Improving a nanobody against ribosomal protein L7ae

The target is 50S ribosomal protein L7ae from a Clostridiaceae bacterium: MTAKHNKERPVEAEMTPKRVLSFIGLAAKAGKIVAGFDGVSMSIGQKTVKLVIIARDTSPGTAKKIESLCNNEHVPVYRFFEKDAIGDALGKSPKAIVAVTDDNFSKEIANKLDRLIRTMAE

The starting nanobody, numbered sequentially rather than by an antibody scheme: QVQLQESGGGLVQPGGSLRLSCAASGSVSILDIRGWYRQAPGKQREPVAISYNKRPPSYAEPVKGRFTISRDNAQNKVYLQMNSLKPEDTAVYYCWLFSFELGRVSWGQGTQVTVSS

Predicted starting complex, target first:
């Protein structure tokens, strides 16, 4: 018989997609999020973007265009979440692309995403 | 599908240096996250160094200041420069890659690093 050990996990250790999306919603309330292809493309050109998230169900053509802009402007990119999940986090319709325009929010969101990706390595 | 091939492992004395190389092919992108994990005998596989696109790399605490991860995007290679090696660095070192296109992790076969007198 195997023993249960659930109490060893720290309260703050588990990273979930819902926690990351909730934090993105906070950034949006703080005015630090741009959503949608046109707005994000313009913001990248204005050099205000610190991080981009492209929904996994974004069309390949749209994704490639944003990835190319980000590469040229040295903006980190994540392919993560679905359009519906991002839209819900922002209180809006489905969004293929979001940009974070604040350095501190960008670092926090990237760290949370990295933790999610590392759990996939386990 | 992604293929990863490590090279550069071997036997080295304490204080010595090694440079690991990992060549990636298949469904890979410069945006993909990649790096090195290691597994010592009887221990769980642990992250060593992770290279992100357009962000500073991350390092495990025991290797900070001694190991340096770098990329050659033109050749789809990632490197791990290991300096000031210690016996506790002895492990099989695995290249890994998270493919954004595939949404999953791929692993290399591993290369043995042994630090011993």
């Amino acid at each position: 018989m195997t023993a249960k050990h659930n109490k060893e996990r720290p309260v703050e250790a588990e990273m979930t997609p819902k926690r990351v999306l909730s934090f993105i919603g906070l950034a949006a309330k703080a005015g630090k999020i741009v959503a949608g292809f046109d707005g994000v493309s313009m913001s990248i050109g204005q050099k205000t973007v610190k991080l981009v998230i492209i929904a996994r169900d974004t069309s390949p053509g749209t994704a490639k265009k944003i990835e190319s802009l980000c590469n040229n402007e040295h903006v980190p990119v994540y392919r993560f979440f679905e359009k519906d999940a991002i839209g819900d986090a922002l209180g809006k319709s489905p969004k293929a692309i979001v940009a974070v325009t604040d350095d501190n929010f960008s670092k926090e969101i990237a760290n949370k995403l990295d933790r999610l990706i590392r759990t996939m390595a386990e | 599908q992604v293929q990863l091939q490590e090279s550069g492992g071997g036997l080295v004395q304490p204080g010595g240096s090694l440079r690991l190389s990992c060549a990636a092919s298949g469904s890979v992108s410069i945006l993909d996250i990649r790096g090195w994990y290691r597994q010592a005998p009887g221990k769980q596989r642990e992250p060593v160094a992770i290279s992100y696109n357009k962000r500073p790399p991350s390092y495990a605490e025991p290797v900070k200041g001694r190991f340096t991860i770098s990329r050659d995007n033109a050749q789809n290679k990632v490197y791990l420069q290991m300096n000031s090696l210690k016996p506790e660095d002895t492990a099989v070192y695995y290249c890994w890659l998270f493919s954004f296109e595939l949404g999953r992790v791929s692993w290399g076969q591993g290369t043995q690093v042994t630090v011993s007198s």

All structures and binding effects here are model predictions, and experiments might show something different.

The first mutant is p.Ile33Gly, in CDR1, where the isoleucine only grazes the target's Tyr78, Asp114 and Ile117. It ranks worse than the starting design, and no reliable binding pose emerges. Glycine has no side chain and loosens the backbone, so the isoleucine may be supporting the loop.

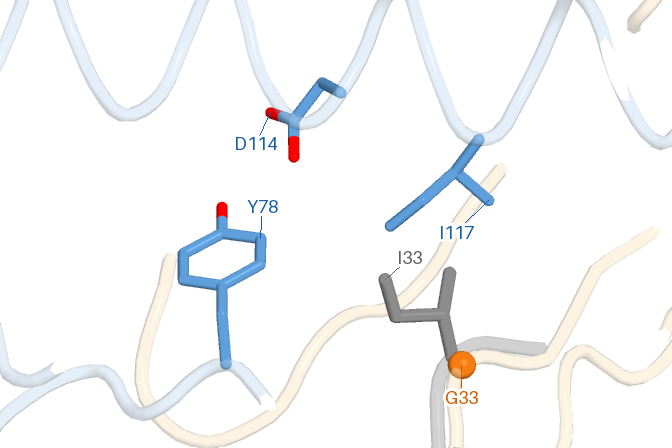
p.Ile33Gly near target Tyr78, Asp114 and Ile117, with the old side chain gray, the new residue orange and the target's residues blue. Each close-up shows one of several predicted models, with close polar atoms joined by dashes; the description keeps to bonds found in a majority of the models.

Next comes p.Leu31Tyr + p.Arg55Leu. Leu31 in CDR1 rests on target Glu67, while Arg55 in CDR2 lies against the target's Pro76, hydrogen-bonds to its Tyr78 and forms a salt bridge with its Asp114. Predicted affinity is lower, and the placement is again uncertain. Leucine can supply neither polar interaction, a plausible cause, although the bulky tyrosine could also be responsible.

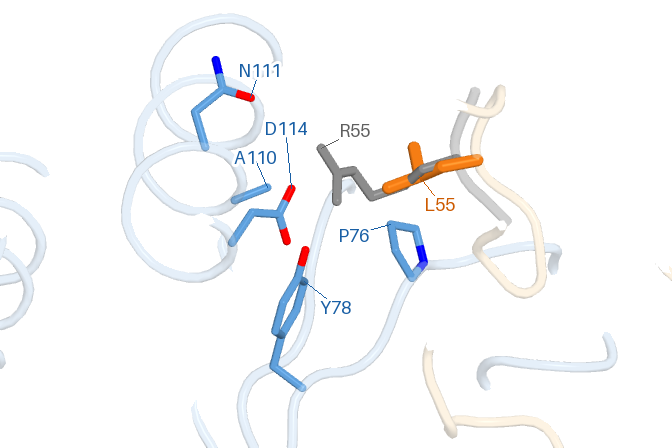
p.Arg55Leu laid onto the earlier design's pose, beside target Pro76, Tyr78 and Asp114.

In CDR2, p.Lys54Gln replaces a lysine that hydrogen-bonds to target Asn71 and touches Pro76. This mutant outperforms the start by a wide margin in silico and becomes the best design so far. Glutamine keeps those contacts, adds a hydrogen bond to target His74 and nestles against His74 and Val75. Its neutral amide can both donate and accept hydrogen bonds, which probably suits this polar edge. Elsewhere, the backbone of binder Glu101 gains a hydrogen bond to target Arg56, while binder Tyr37 leaves target Ala121.

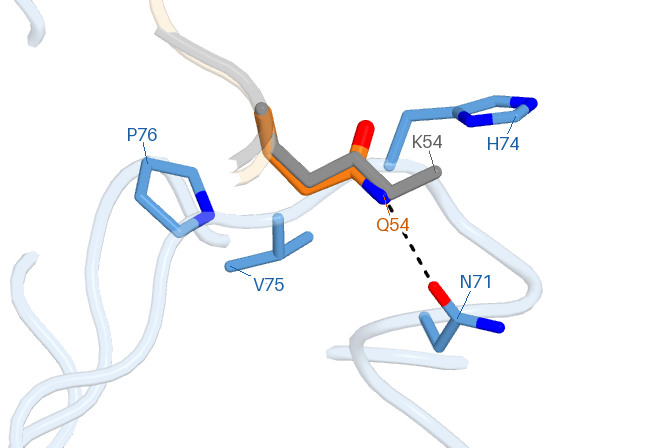
p.Lys54Gln with target Asn71, His74, Val75 and Pro76.

With Gln54 in place, p.Ile30Ser alters a CDR1 residue that just brushes target Asn71. Predicted affinity is essentially unchanged, and isoleucine stays. Serine makes no lasting contact, suggesting that this position contributes little at this stage.

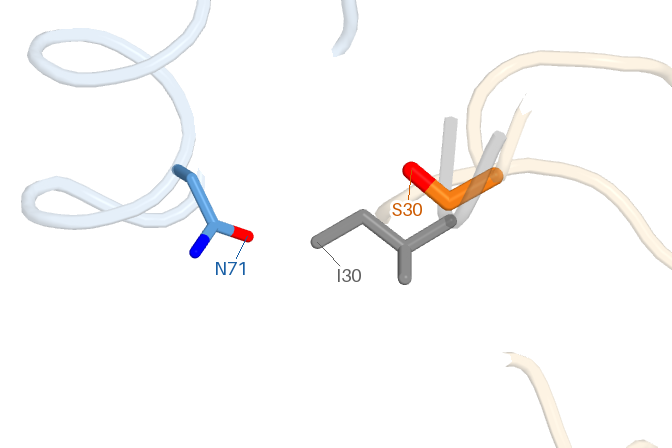
p.Ile30Ser near target Asn71.

The mutant p.Phe98Met + p.Leu102Pro changes CDR3, where Phe98 sits against the target's Phe80, Ile117 and Met120, and Leu102 lightly touches its Arg56. The pair is far inferior by the score and yields no dependable pose. Losing a flat ring from a hydrophobic patch could explain this, as could proline's constraint on the loop backbone.

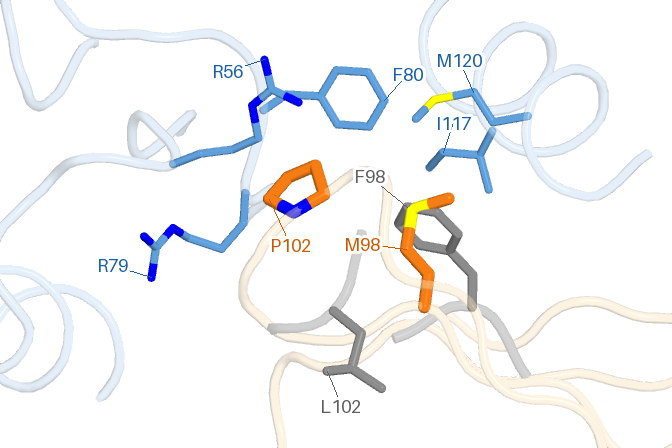
p.Phe98Met + p.Leu102Pro with target Arg56, Phe80, Ile117 and Met120.

Back in CDR2, p.Tyr52His swaps the ring that leans on target Asp114. The mutant ranks about level with the best design so far, so tyrosine remains. Histidine preserves the contact and adds a hydrogen bond to Asp114, but binder Val105 loses touch with target Met120. The gain and loss may cancel.

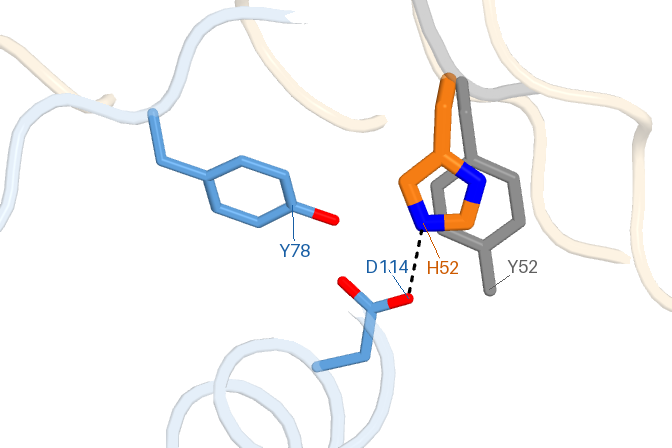
p.Tyr52His beside target Tyr78 and Asp114.

In p.Tyr52Trp + p.Phe98Leu, the binder's ring on target Asp114 grows, while its side chain on target Phe80, Ile117 and Met120 shrinks. This combination underperforms in silico. Tryptophan reaches target Ile117 and binder Tyr37 regains target Ala121, but leucine no longer meets Phe80, and the bond from binder Glu101 to target Arg56 disappears. Thinner hydrophobic packing is a possible cause, though neither edit is tested alone.

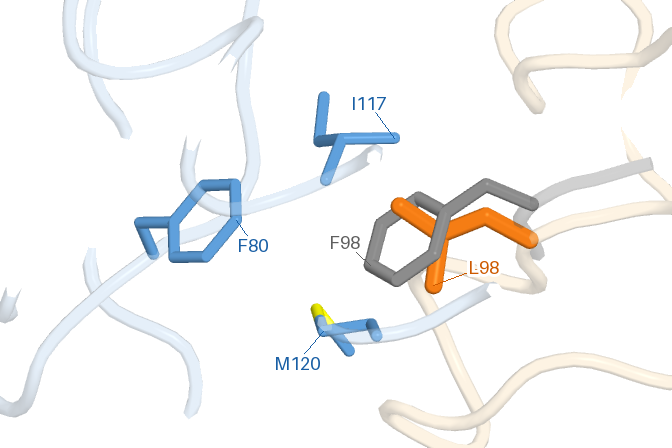
p.Phe98Leu with target Phe80, Ile117 and Met120.

The next pair is p.Arg55Lys + p.Gly103Asp. Besides its earlier partners, binder Arg55 now touches target Ala110 and hydrogen-bonds to Asn111. Gly103 in CDR3 only skims target Arg56 and Met120. The mutant ranks worse. Lysine retains the Asp114 salt bridge and Tyr78 bond but loses Ala110 and Asn111. Aspartate forms a salt bridge with Arg56, while binder Glu101 loses its bond there, and binder Phe100 picks up target Phe80. Arginine's broad guanidinium group may provide something that charge alone cannot, or aspartate may sit poorly so near Met120.

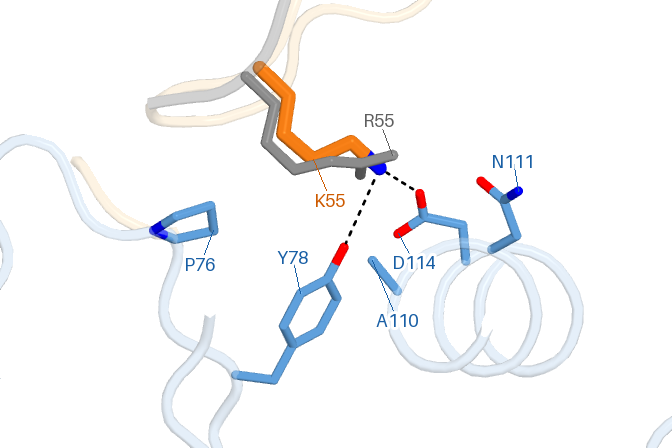
p.Arg55Lys with target Tyr78, Ala110, Asn111 and Asp114.

With p.Tyr52Met, a flexible chain replaces the binder's ring against target Asp114. Predicted affinity is lower. Methionine still touches Asp114, so the contacts do not explain the drop. Since histidine is tolerated, a ring with a polar group may suit this spot.

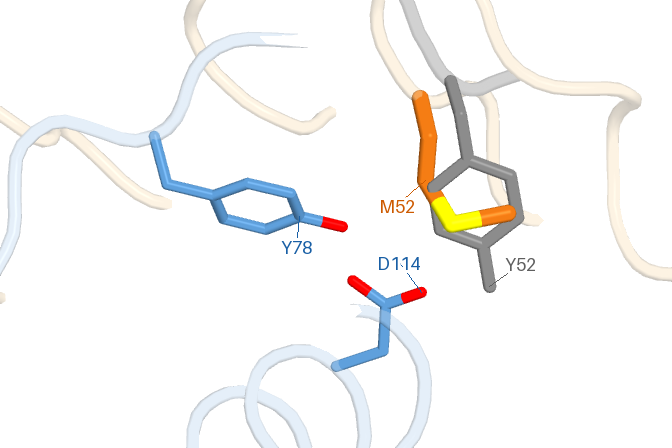
p.Tyr52Met beside target Tyr78 and Asp114.

The mutant p.Leu31Ile + p.Asn53Phe edits the CDR1 leucine on target Glu67 and a CDR2 asparagine that hardly reaches target Pro76. It is superior by the score, and both edits join the best design so far. Isoleucine keeps Glu67 and adds target Val77, phenylalanine covers target Asn71, Pro76 and Val77, and binder Ile30 settles against Asn71. Burying more of this partly nonpolar surface probably helps, though the credit belongs to the pair.

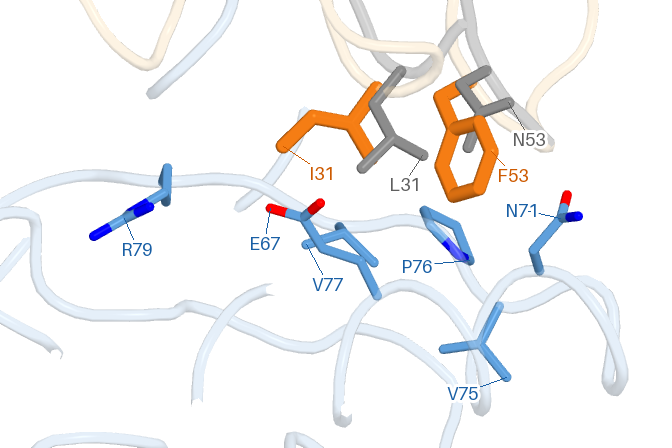
p.Leu31Ile + p.Asn53Phe with target Glu67, Asn71, Pro76 and Val77.

On that design, p.Ser29Val + p.Val105Ile changes a CDR1 serine at the fringe of target Glu67 and a CDR3 valine lying on target Met120 and Ala121. Predicted affinity is much lower. Val29 finds no stable partner, and Ile105 touches the same residues as valine did. Meanwhile, binder Ile30 loses target Asn71 and binder Phe100 loses target Ile117. Either larger side chain might be nudging its loop out of place.

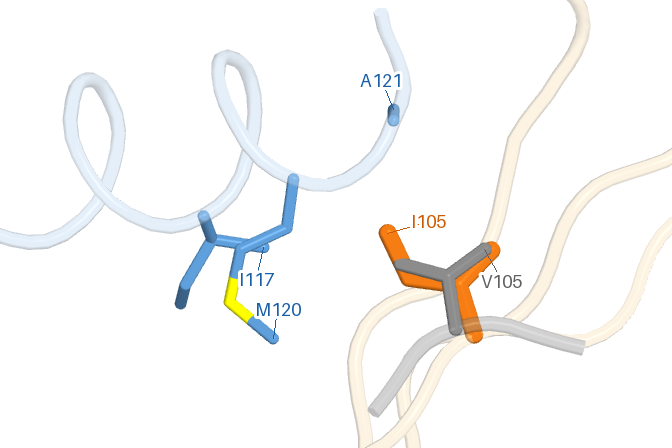
p.Val105Ile with target Ile117, Met120 and Ala121.

In p.Gly103Phe + p.Val105Ser, that same valine is edited along with the binder glycine that skims target Arg56 and Met120. The mutant outperforms the best design so far in silico and takes its place. Phenylalanine spans target Arg56, Phe80 and Met120, serine hydrogen-bonds to the Met120 backbone, and binder Ile33 now rests on target Ile117. A ring can cover hydrophobic surface and lie along an arginine. These gains apparently outweigh a lost hydrogen bond from the backbone of binder Phe100 to Arg56.

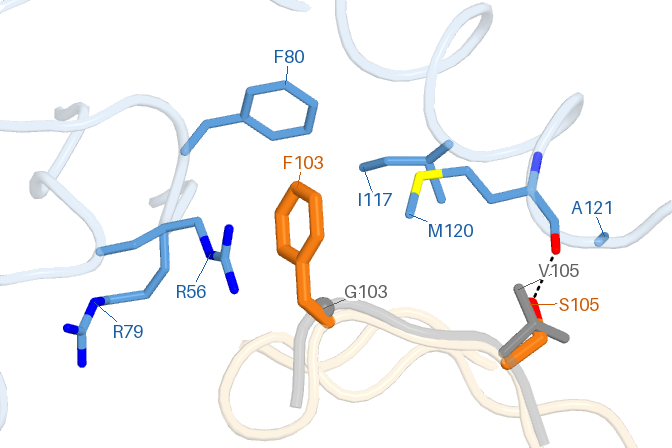
p.Gly103Phe + p.Val105Ser with target Arg56, Phe80, Met120 and Ala121.

Then p.Ser58Leu + p.Phe103Asn alters a CDR2 serine with no persistent target contact and the new ring on target Arg56, Phe80 and Met120. It ranks worse. Leucine merely grazes target Arg118, asparagine holds only Arg56, and binder Ser105 loses its hydrogen bond. The backbones of binder Phe100 and Glu101 both gain bonds to Arg56, but these seem a poor exchange for the ring's packing. Leu58 may also share the blame.

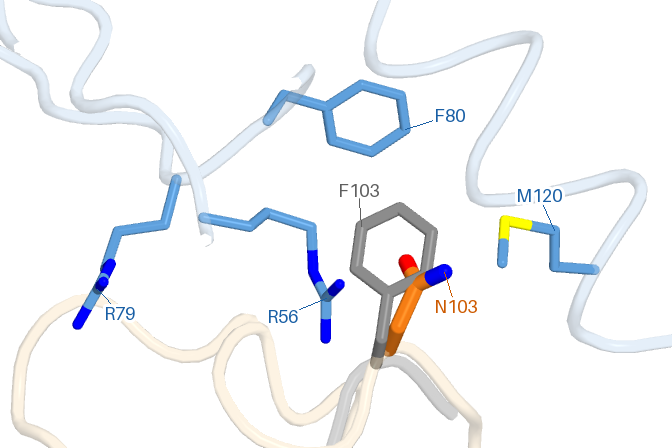
p.Phe103Asn with target Arg56, Phe80 and Met120.

The edit p.Ile31Met replaces the CDR1 residue that now touches target Glu67, Val77 and Arg79. By the score the two designs are about equal, and isoleucine is kept. Methionine holds Glu67 and Val77 but not Arg79, and binder Ile30 slips off target Asn71. Those lost contacts appear dispensable.

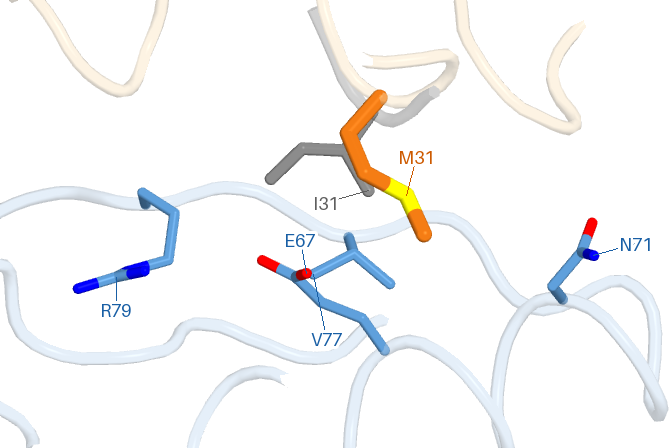
p.Ile31Met with target Glu67, Asn71, Val77 and Arg79.

In CDR3, p.Phe100Ile removes a ring lying across target Tyr78, Arg79 and Ile117. The mutant underperforms heavily in silico. Isoleucine reaches only Arg79, and the losses spread: binder Ile31 leaves Arg79, Gln54 loses its bond to target His74, and Ser105 its bond to target Met120. The ring likely bridges the target's strand and helix and steadies the whole interface.

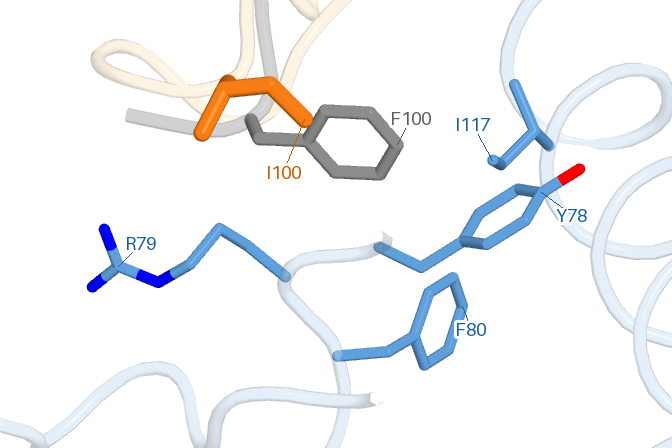
p.Phe100Ile with target Tyr78, Arg79 and Ile117.

The mutant p.Phe53Met + p.Trp96Val replaces the CDR2 ring on target Asn71, Pro76 and Val77, and the CDR3 ring on target Ile117 and Ala121. It ranks far worse. Methionine keeps the same partners, but valine makes no sustained contact, binder Trp107 loses Ala121 and binder Ser105 loses its hydrogen bond. The gap left by tryptophan is the likelier cause, though the edits are not separated.

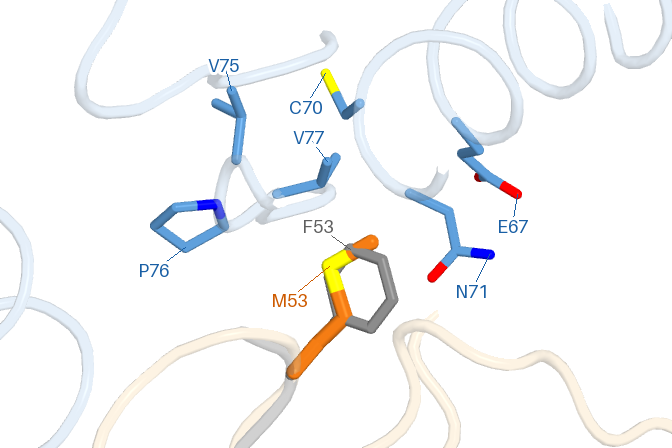
p.Phe53Met with target Asn71, Pro76 and Val77.

The best design overall carries p.Leu31Ile + p.Asn53Phe + p.Lys54Gln + p.Gly103Phe + p.Val105Ser. Its predicted affinity is far higher than the start's, and its interface is modelled with confidence.

Its sequence is: QVQLQESGGGLVQPGGSLRLSCAASGSVSIIDIRGWYRQAPGKQREPVAISYFQRPPSYAEPVKGRFTISRDNAQNKVYLQMNSLKPEDTAVYYCWLFSFELFRSSWGQGTQVTVSS

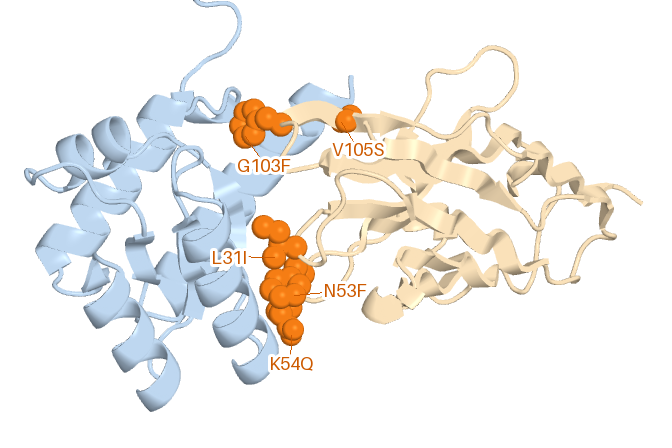
The final complex, with the target pale blue, the binder pale orange and side chains that differ from the start as orange spheres.

For this target, the predictions favor aromatic side chains over the patch formed by its Tyr78, Phe80, Ile117, Met120 and Ala121. The binder's Trp96, Phe98, Phe100 and Phe103 provide them, with the clearest evidence for Phe100, and its small, polar Ser105 bonds to the Met120 backbone. Around target Asn71 to Val77, they favor a neutral amide at binder position 54, supported by hydrophobic residues at 31 and 53. Near target Asp114, they favor arginine at binder position 55 and tyrosine or histidine at 52.

The predictions argue against shrinking the CDR3 rings, putting glycine at binder position 33 or putting methionine at 52. Proline at 102 and isoleucine at 105 also deserve caution, though each appears only alongside another edit. An added salt bridge or hydrogen bond is not enough by itself: here the computed gains come when new contacts leave the aromatic packing intact.